Side-chain swaps in a nanobody against an Icc-related phosphoesterase

The target is an Icc-related predicted phosphoesterase from Rhizobiaceae.

Target sequence: MKLWIFSDLHLEFDPTPLPIPEADVAICAGDISTDGILPSIDWLSHIGKRMPVVFVAGNHEFYYSSVQEDLESARRQLGERPWQNVYFQENSAVAIQGVRFLGTTLWTDYRLLGSPQPSMAHAEDTMTDFKRIKYRKFPYKRFRPIDAFRMHRDAIAYLKTTKNSDWDKTVVVSHHAPSMKSIPAVYRNDPATPHFASDLEALIHELRPELWVHGHIHARADYMIGGTRVVCNPRGYPQENGVSHFDPGLVIDV

Starting nanobody sequence: EVQLVESGGGLVQPGGSLTLSCAASGFTVSSYAMAWYRQAPGKKRELVAGIYYGDNKLYMDSVKGRFTISRDNAKNSVYLQMNSLRAEDTAVYYCARIDGYPFFDDYEIHWGQGTLVTVSS

This is the structural model for those sequences.
């Protein structure tokens, strides 16, 4: 099966479309646009005319919007069926041509550099997510690091339920990164880093997916954790083209 | 008020060297991520080198090993040492202060005016 992989198009900054390569399934690891999940699904539907799309929300889908209402709205409008061949996933799975695709935004447990509490405090003070995302609009609730932590806990619990090995091939799609190995060297000791990645290497050794695709970090990644290939192919922001190493036609076999 | 004044650009032969300087005022260079960007004619502006938290440094692949970014906190200045210059290094070079976390989060860039570097025989 040929998988076309991309993330972090950030159409709010660069509306340039991607040329659509020959592939069997497109995998979008989030951050297509802002102001909700449904606008990103609507945009991805033009790719859906050519092939199935597996999509998870990134943090930017929730910018100027809310986590709970956006997830409720997406679930209500889509139910269990795709919208124009776009399979939005949040702690859920879809089977396409004998391959199981697990999807979750994932978030983080803030433990990458040790105790979570200092990293949560730093993130709340400094990260754009906690300034531009609401947890809920009605009644109003701020989005805080503890909410991201709880969503990560729920994502991990979901992934653990999928250990049943009836599937020959499993692909996991997340937005946030599953390992420090995805972090650019300039940031590995930065207090902000636990907001972007968690250490899931033990879980990966348990689940043994063929492939783990993520986004969020605007740096190209392609590495192994045991028998699992981890890939990130982000477009990123326009000024990042010399570092992100985005390949608009990246197709991987599974 | 934030000001970034670049200097040290000019005409140089291939294989030559230049040092670009960026004098900052209105803020302390050690408190921010600082970077050099460049823009060649007809091209998008691109990151060349950055100096980040803990003096961690980042270089684009095409300049790695040839260019060195540094800062002098006493002079409130940032430098780009450019060695082994090539014709493709011809561009306007901009000093930049970065508010935020490039590659991780949204950020704003405060730009200098730019200094022209021409590499030509």
């Amino acid at each position: 099966m040929k998988l076309w992989i991309f993330s972090d198009l950030h159409l709010e900054f660069d509306p340039t479309p991607l040329p659509i390569p020959e592939a069997d399934v497109a995998i979008c690891a989030g951050d297509i646009s802002t102001d909700g999940i449904l606008p990103s699904i609507d945009w991805l539907s033009h790719i859906g005319k050519r092939m199935p799309v597996v999509f998870v929300a990134g943090n930017h889908e929730f910018y100027y919007s809310s986590v709970q209402e956006d997830l409720e709205s997406a679930r209500r409008q889509l139910g269990e069926r795709p919208w124009q061949n776009v399979y939005f996933q949040e702690n859920s799975a879809v089977a396409i041509q004998g391959v199981r695709f697990l999807g979750t935004t994932l978030w983080t447990d803030y433990r990458l550099l040790g105790s979570p509490q200092p990293s949560m405090a730093h993130a709340e003070d400094t990260m754009t997510d906690f300034k531009r995302i609401k947890y809920r609009k009605f009644p109003y609730k701020r989005f805080r690091p503890i909410d991201a932590f709880r969503m990560h806990r729920d994502a991990i619990a979901y992934l653990k339920t999928t250990k049943n090995s009836d599937w020959d091939k499993t692909v996991v799609v997340s937005h946030h990164a599953p390992s420090m190995k995805s972090i650019p060297a300039v940031y590995r000791n930065d207090p902000a880093t636990p907001h972007f990645a968690s250490d899931l290497e033990a879980l990966i050794h348990e689940l043994r997916p063929e492939l783990w695709v993520h986004g969020h970090i605007h740096a190209r990644a392609d590495y192994m954790i045991g028998g699992t290939r981890v890939v990130c192919n982000p477009r990123g922001y326009p000024q990042e083209n010399g570092v992100s190493h985005f390949d608009p036609g990246l197709v991987i076999d599974v | 008020e934030v000001q970034l004044v670049e200097s040290g650009g000019g005409l140089v032969q291939p294989g030559g060297s230049l040092t670009l300087s960026c004098a900052a005022s209105g803020f302390t260079v050690s408190s921010y991520a600082m970077a050099w960007y460049r823009q060649a004619p007809g091209k998008k502006r691109e990151l060349v080198a950055g100096i980040y938290y803990g003096d961690n440094k980042l270089y684009m692949d095409s300049v790695k090993g040839r260019f060195t970014i540094s800062r002098d906190n006493a002079k409130n200045s940032v430098y780009l040492q450019m060695n082994s210059l090539r014709a493709e290094d011809t561009a306007v070079y901009y000093c930049a202060r970065i508010d935020g976390y490039p590659f991780f989060d949204d950020y704003e860039i405060h730009w200098g005016q730019g200094t022209l570097v021409t590499v030509s025989s």

All structures and binding effects here are computed predictions, not measurements.

1. Q: In the nanobody, N56 hydrogen-bonds to the backbone of target V186, and D105 to target T128. Y101 lies against target M127, Y187 and A192, and F104 against target I183, P184, Y187, F196 and I217. What do N56P, Y101E, F104M and D105L do together? A: They are predicted to impair binding severely, so the starting design remains the current lead. No reliable binding geometry emerges. Losing aromatic surface and hydrogen bonds together may be responsible, but no swap can be singled out.

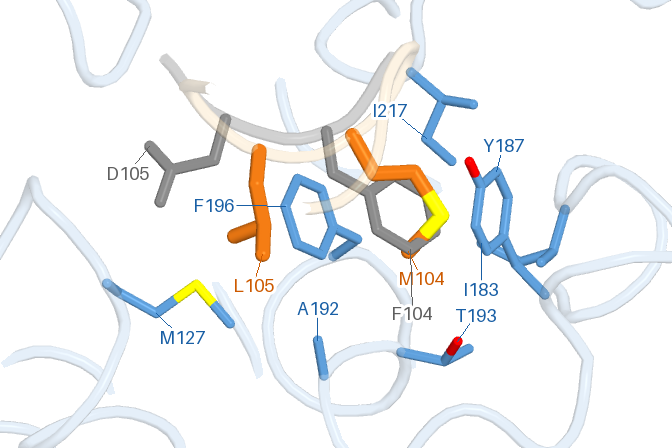
D105L and F104M (old side chains gray, new orange), with target residues including M127, Y187, F196 and I217 in blue. These views use one predicted model apiece and draw its polar contacts as dashes; a bond that most other predictions lack is treated as absent in the text.

2. Q: Y101F removes the hydroxyl from the ring beside target M127 and Y187. D105Q neutralizes an acid bonded to target T128 and close to the like-charged target D129. How does this design fare? A: The pair is predicted to be neutral and is not kept. F101 retains the ring's contacts and adds target T126, while Q105 bonds to the backbones of target T126 and T128. Losses elsewhere, including binder D61's bond to target H245, may offset any gain.

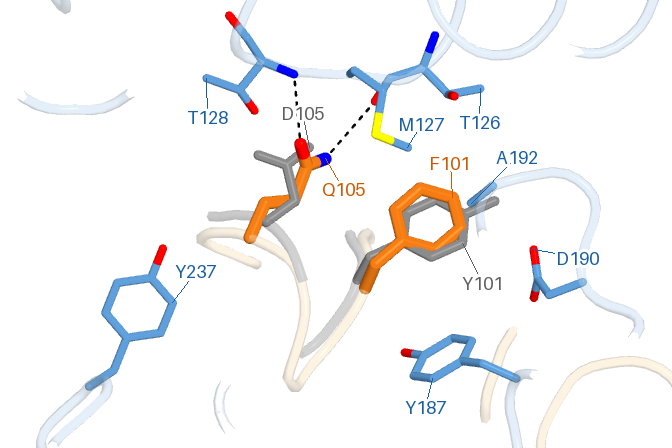
Y101F and D105Q near target T126, M127, T128 and Y187.

3. Q: Binder D106 forms a salt bridge with target R132 and hydrogen bonds with target H60 and Y237. What follows from D106T together with N56L, which replaces the amide bonded to target V186? A: Predicted binding is about the same, and the current lead stays. L56 still rests against target V186, while T106 only grazes target T128, R132 and Y237. The lost polar bonds may be worth little overall, perhaps because water competes for them.

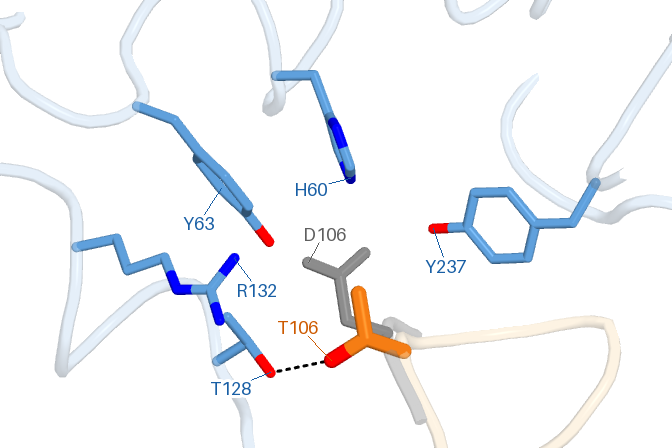
D106T among target H60, Y63, T128, R132 and Y237.

4. Q: F104, in the binder's CDR3 loop, occupies a largely hydrophobic patch formed by target I183, P184, Y187, F196 and I217. What does F104L do alone? A: It is predicted to improve binding, and this design becomes the current lead. L104 keeps target Y187, F196 and I217 but gives up I183 and P184. Contacts alone do not explain the gain; a smaller, branched hydrophobe may fit more comfortably than a rigid ring.

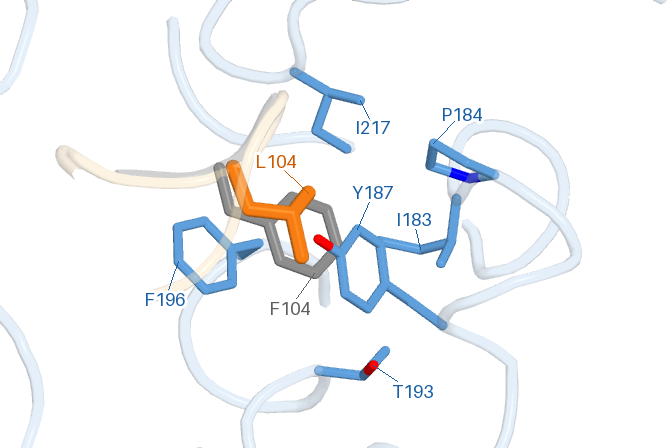
F104L beside target I183, P184, Y187, F196 and I217.

5. Q: Binder Y53 touches target N189, D190 and P191, and L58 touches target V243. Y101 meets target M127, Y187, D190 and A192, while L104 sits in its hydrophobic patch. What is the effect of Y53I, L58I, Y101R and L104F? A: The predicted effect is strongly negative, and the swaps are dropped. The nanobody cannot be placed with confidence. Restoring F104 probably contributes, given design 4, but the share of the other swaps is unknown.

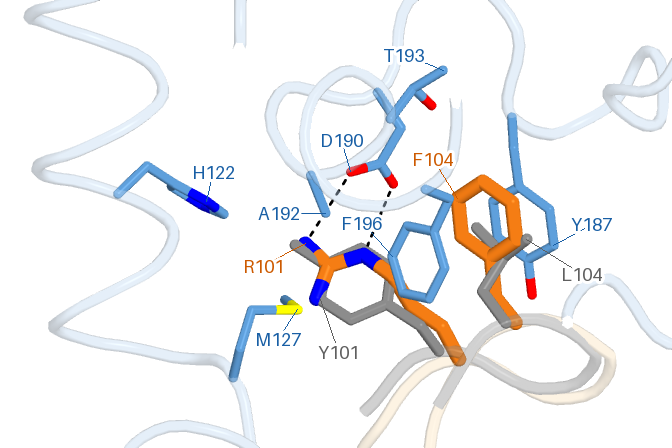
L104F and Y101R with target M127, Y187, D190 and F196.

6. Q: In CDR2, Y52 leans on target V186 and Y187, N56 bonds to that valine's backbone, and K57 just brushes it. What happens when Y52S, N56G and K57T accompany Y101N, which replaces another ring touching target Y187? A: Predicted binding is much weaker, so the current lead stands. There is no dependable model of the new contacts. Shrinking several neighbours of target V186 and Y187 at once may leave that surface poorly covered.

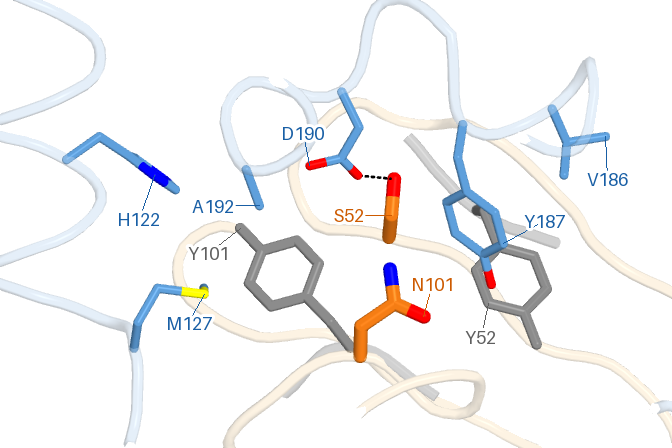
Y101N and Y52S around target M127, V186, Y187 and D190.

7. Q: Binder Y101 spans target M127, Y187, D190 and A192. How does Y101H, a smaller and more polar ring, perform alone? A: It is predicted to be highly deleterious and is discarded. The bound arrangement is uncertain, so contacts cannot supply a reason. In this version of the loop, histidine may be a poor substitute for the broad nonpolar face that tyrosine and phenylalanine share.

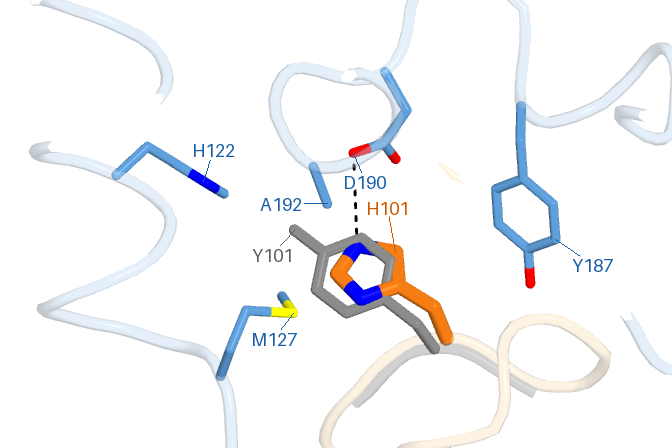
Y101H near target H122, M127, Y187, D190 and A192.

8. Q: The ring of binder Y52 contacts target V186 and Y187. What does Y52V change? A: The swap is predicted to be neutral and is not carried forward. V52 reaches only target V186, but binder L58 now joins it there, and Y101 gains a hydrogen bond to target D190. A large ring at position 52 seems dispensable, possibly because neighbours compensate.

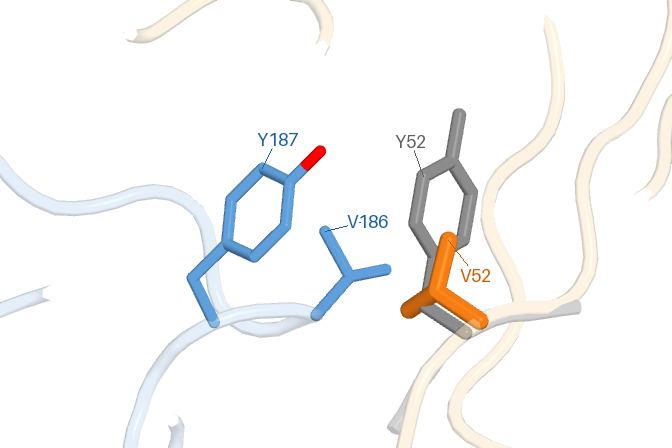
Y52V beside target V186 and Y187.

9. Q: Binder F103 touches target H218, E240 and V243, and its backbone hydrogen-bonds to the first two. K57 skims target V186. What comes of K57T with F103L? A: Predicted binding hardly moves, and the current lead is retained. T57 remains peripheral, while L103 loses target V243 but preserves the backbone bonds. Those bonds need no aromatic ring, which may be why leucine is tolerated.

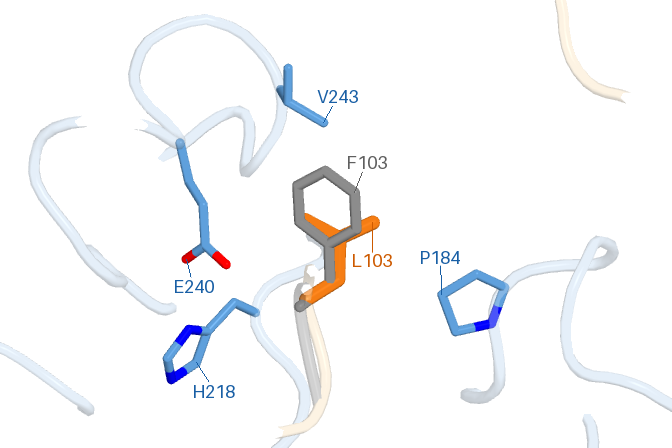
F103L with target P184, H218, E240 and V243.

10. Q: Binder P102 hydrogen-bonds through its backbone to target Y187. How does P102F affect the design? A: It is predicted to impair binding and is set aside. F102 keeps the bond and adds contact with target E240, and framework Y37 engages target Q239. However, Y53 leaves target D190 and P191, and N56 loses its bond to target V186. The bulky ring may nudge CDR2 away from its partners.

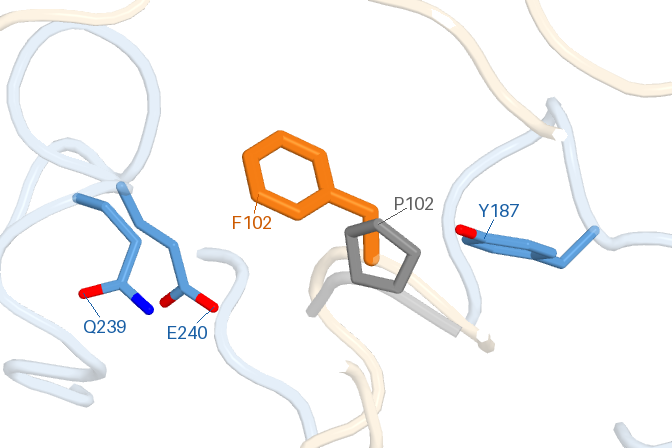
P102F near target Y187, Q239 and E240.

11. Q: Binder N56 bonds to target V186, and L104 nestles against target Y187, F196 and I217. What if both become rings, through N56H and L104Y? A: The predicted effect is sharply negative, and neither is kept. No trustworthy complex is obtained. Tyrosine may bring too much bulk and an unsatisfied hydroxyl into the hydrophobic patch, although H56 could also be responsible.

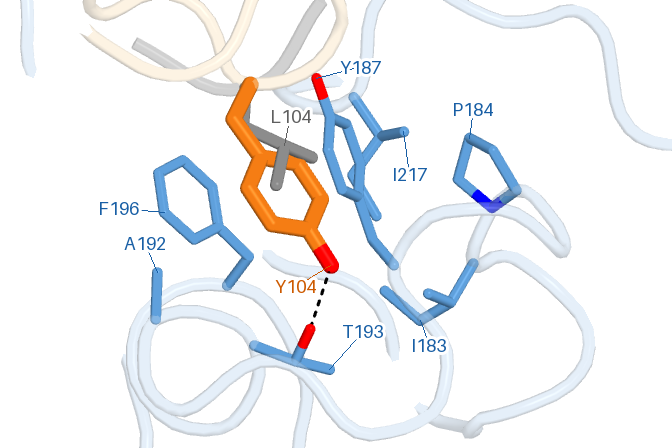
L104Y among target I183, Y187, F196 and I217.

12. Q: Binder Y52, Y101 and the backbone of P102 all engage target Y187, while F103 lies along target H218, E240 and V243. What results from Y52T, Y101N, P102I and F103L? A: Predicted binding is much stronger, and all four enter the current lead. T52, I102 and L103 preserve their predecessors' contacts, while N101 touches only target Y187. In the framework, Y37 now meets target Q239, and L47 forms a backbone bond with it and touches target V243. Binder D105 loses its bonds to target T128. Slimmer loops may let the framework settle closer. Since Y101N also appears in design 6, the benefit probably depends on the combination.

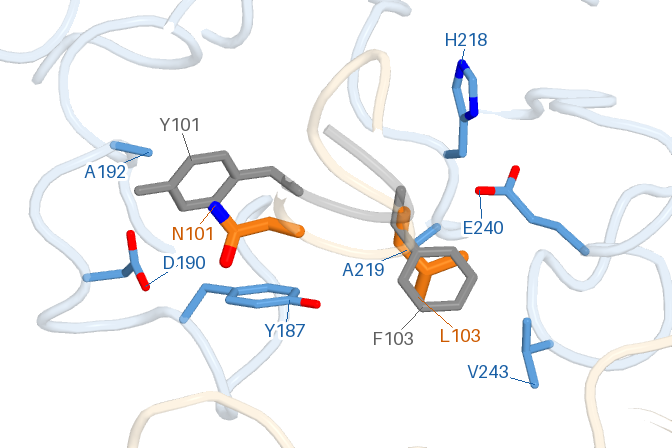
F103L and Y101N with target Y187, H218, E240 and V243.

13. Q: Binder N56 still bonds to target V186, while L58 makes only glancing contact with target V186 and Y187. What do N56G and L58I do? A: The pair is predicted to be beneficial and joins the current lead. G56 gives up the hydrogen bond and scarcely reaches the target, but I58 now sits against both target residues. Better hydrophobic packing, perhaps helped by glycine's flexibility, may outweigh the lost bond, though neither swap is tested alone.

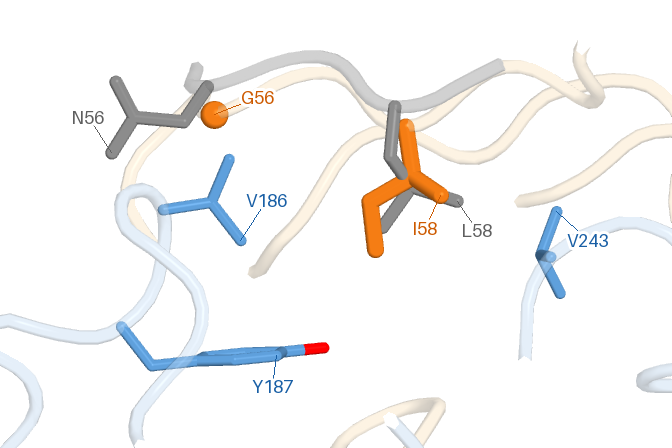
L58I and N56G near target V186, Y187 and V243.

14. Q: Binder N101 touches target Y187, L104 fills its hydrophobic patch, D105 rests on target F196, and D106 bonds to target H60, Y63 and Y237. How do N101F, L104Q, D105M and D106T fare? A: They are predicted to impair binding greatly, leaving the current lead in place. The nanobody shifts: F101 spreads toward target F196, M105 meets target F196 and I217, and Q104 leaves both for target P184 and H218. T106 retains only target Y237, and framework contacts with target Q239 and D14 disappear. A polar residue at 104 between new hydrophobes may rearrange the loop at the framework's expense.

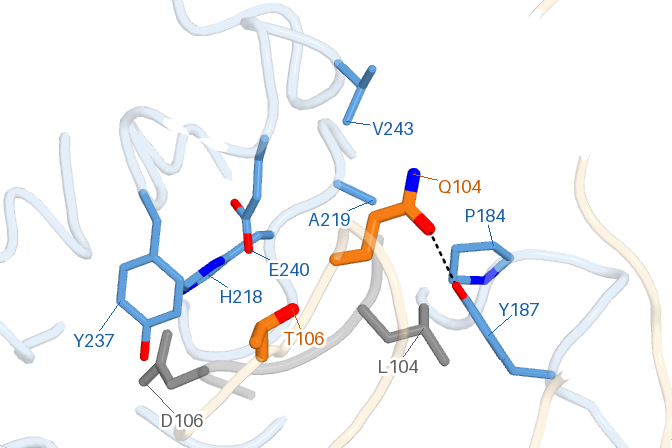
L104Q and D106T, with the old binder laid onto the new pose, near target P184, Y187, H218 and Y237.

15. Q: Binder T52 and I58 both contact target V186 and Y187. N101 also meets that tyrosine, as does L104 alongside target F196 and I217. What is the result of T52Y, I58L, N101R and L104F? A: Predicted binding is weaker, and the swaps are not adopted. Y52 hydrogen-bonds to target Y187, R101 forms a salt bridge with target D190, and F104 covers more surface. Yet L58 has no stable contact, and binder L47 loses its bond to target Q239. The larger side chains may gain locally while spoiling the overall fit.

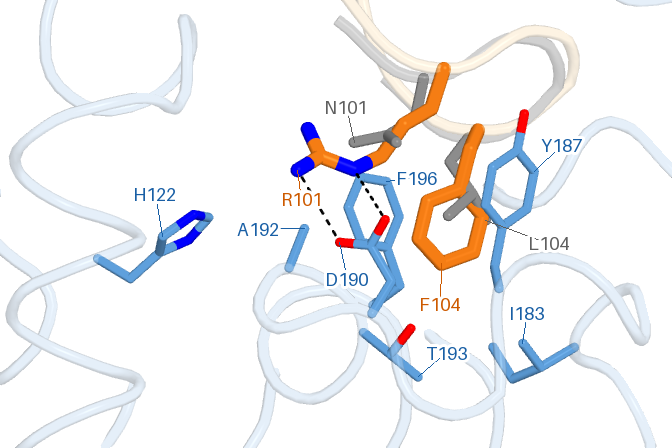
L104F and N101R beside target I183, Y187, D190 and F196.

Design 13 is the best overall, with predicted binding far stronger than at the start and a confidently modelled interface. It carries Y52T, N56G, L58I, Y101N, P102I, F103L and F104L.

Final sequence: EVQLVESGGGLVQPGGSLTLSCAASGFTVSSYAMAWYRQAPGKKRELVAGITYGDGKIYMDSVKGRFTISRDNAKNSVYLQMNSLRAEDTAVYYCARIDGNILLDDYEIHWGQGTLVTVSS

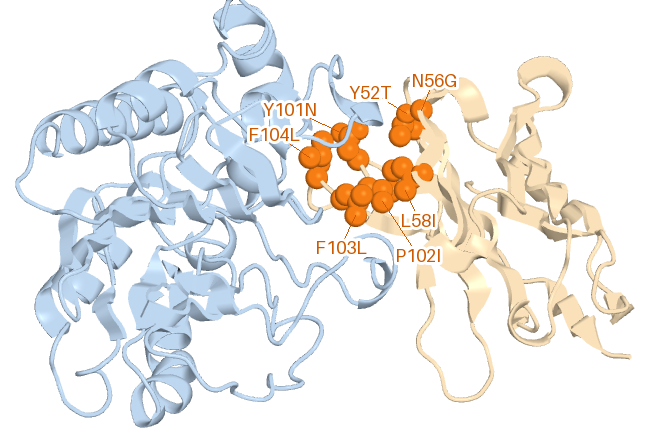
The final complex, with the target pale blue, the binder pale orange and side chains that differ from the start as orange spheres.

The predictions favor a binder with compact side chains in CDR3. The clearest preference is leucine at 104, against target Y187, F196 and I217. The backbone at 102 bonds to target Y187, and that at 103 to target H218 and E240; I102 and L103 are favored as a set with T52 and N101. Binder I58, paired with G56, covers target V186 and Y187. Framework Y37 and L47 lie against target Q239 in the best designs. D106 supplies hydrogen bonds to target H60, Y63 and Y237, though threonine is tolerated in one setting.

The predictions disfavor H101 and F102 as lone swaps in the aromatic-rich loop, as well as phenylalanine in place of L104. Tyrosine, glutamine and methionine at 104 are suspect, but appear only alongside other swaps. Extra contacts or a new salt bridge seem a poor trade when they unseat CDR2 or the framework.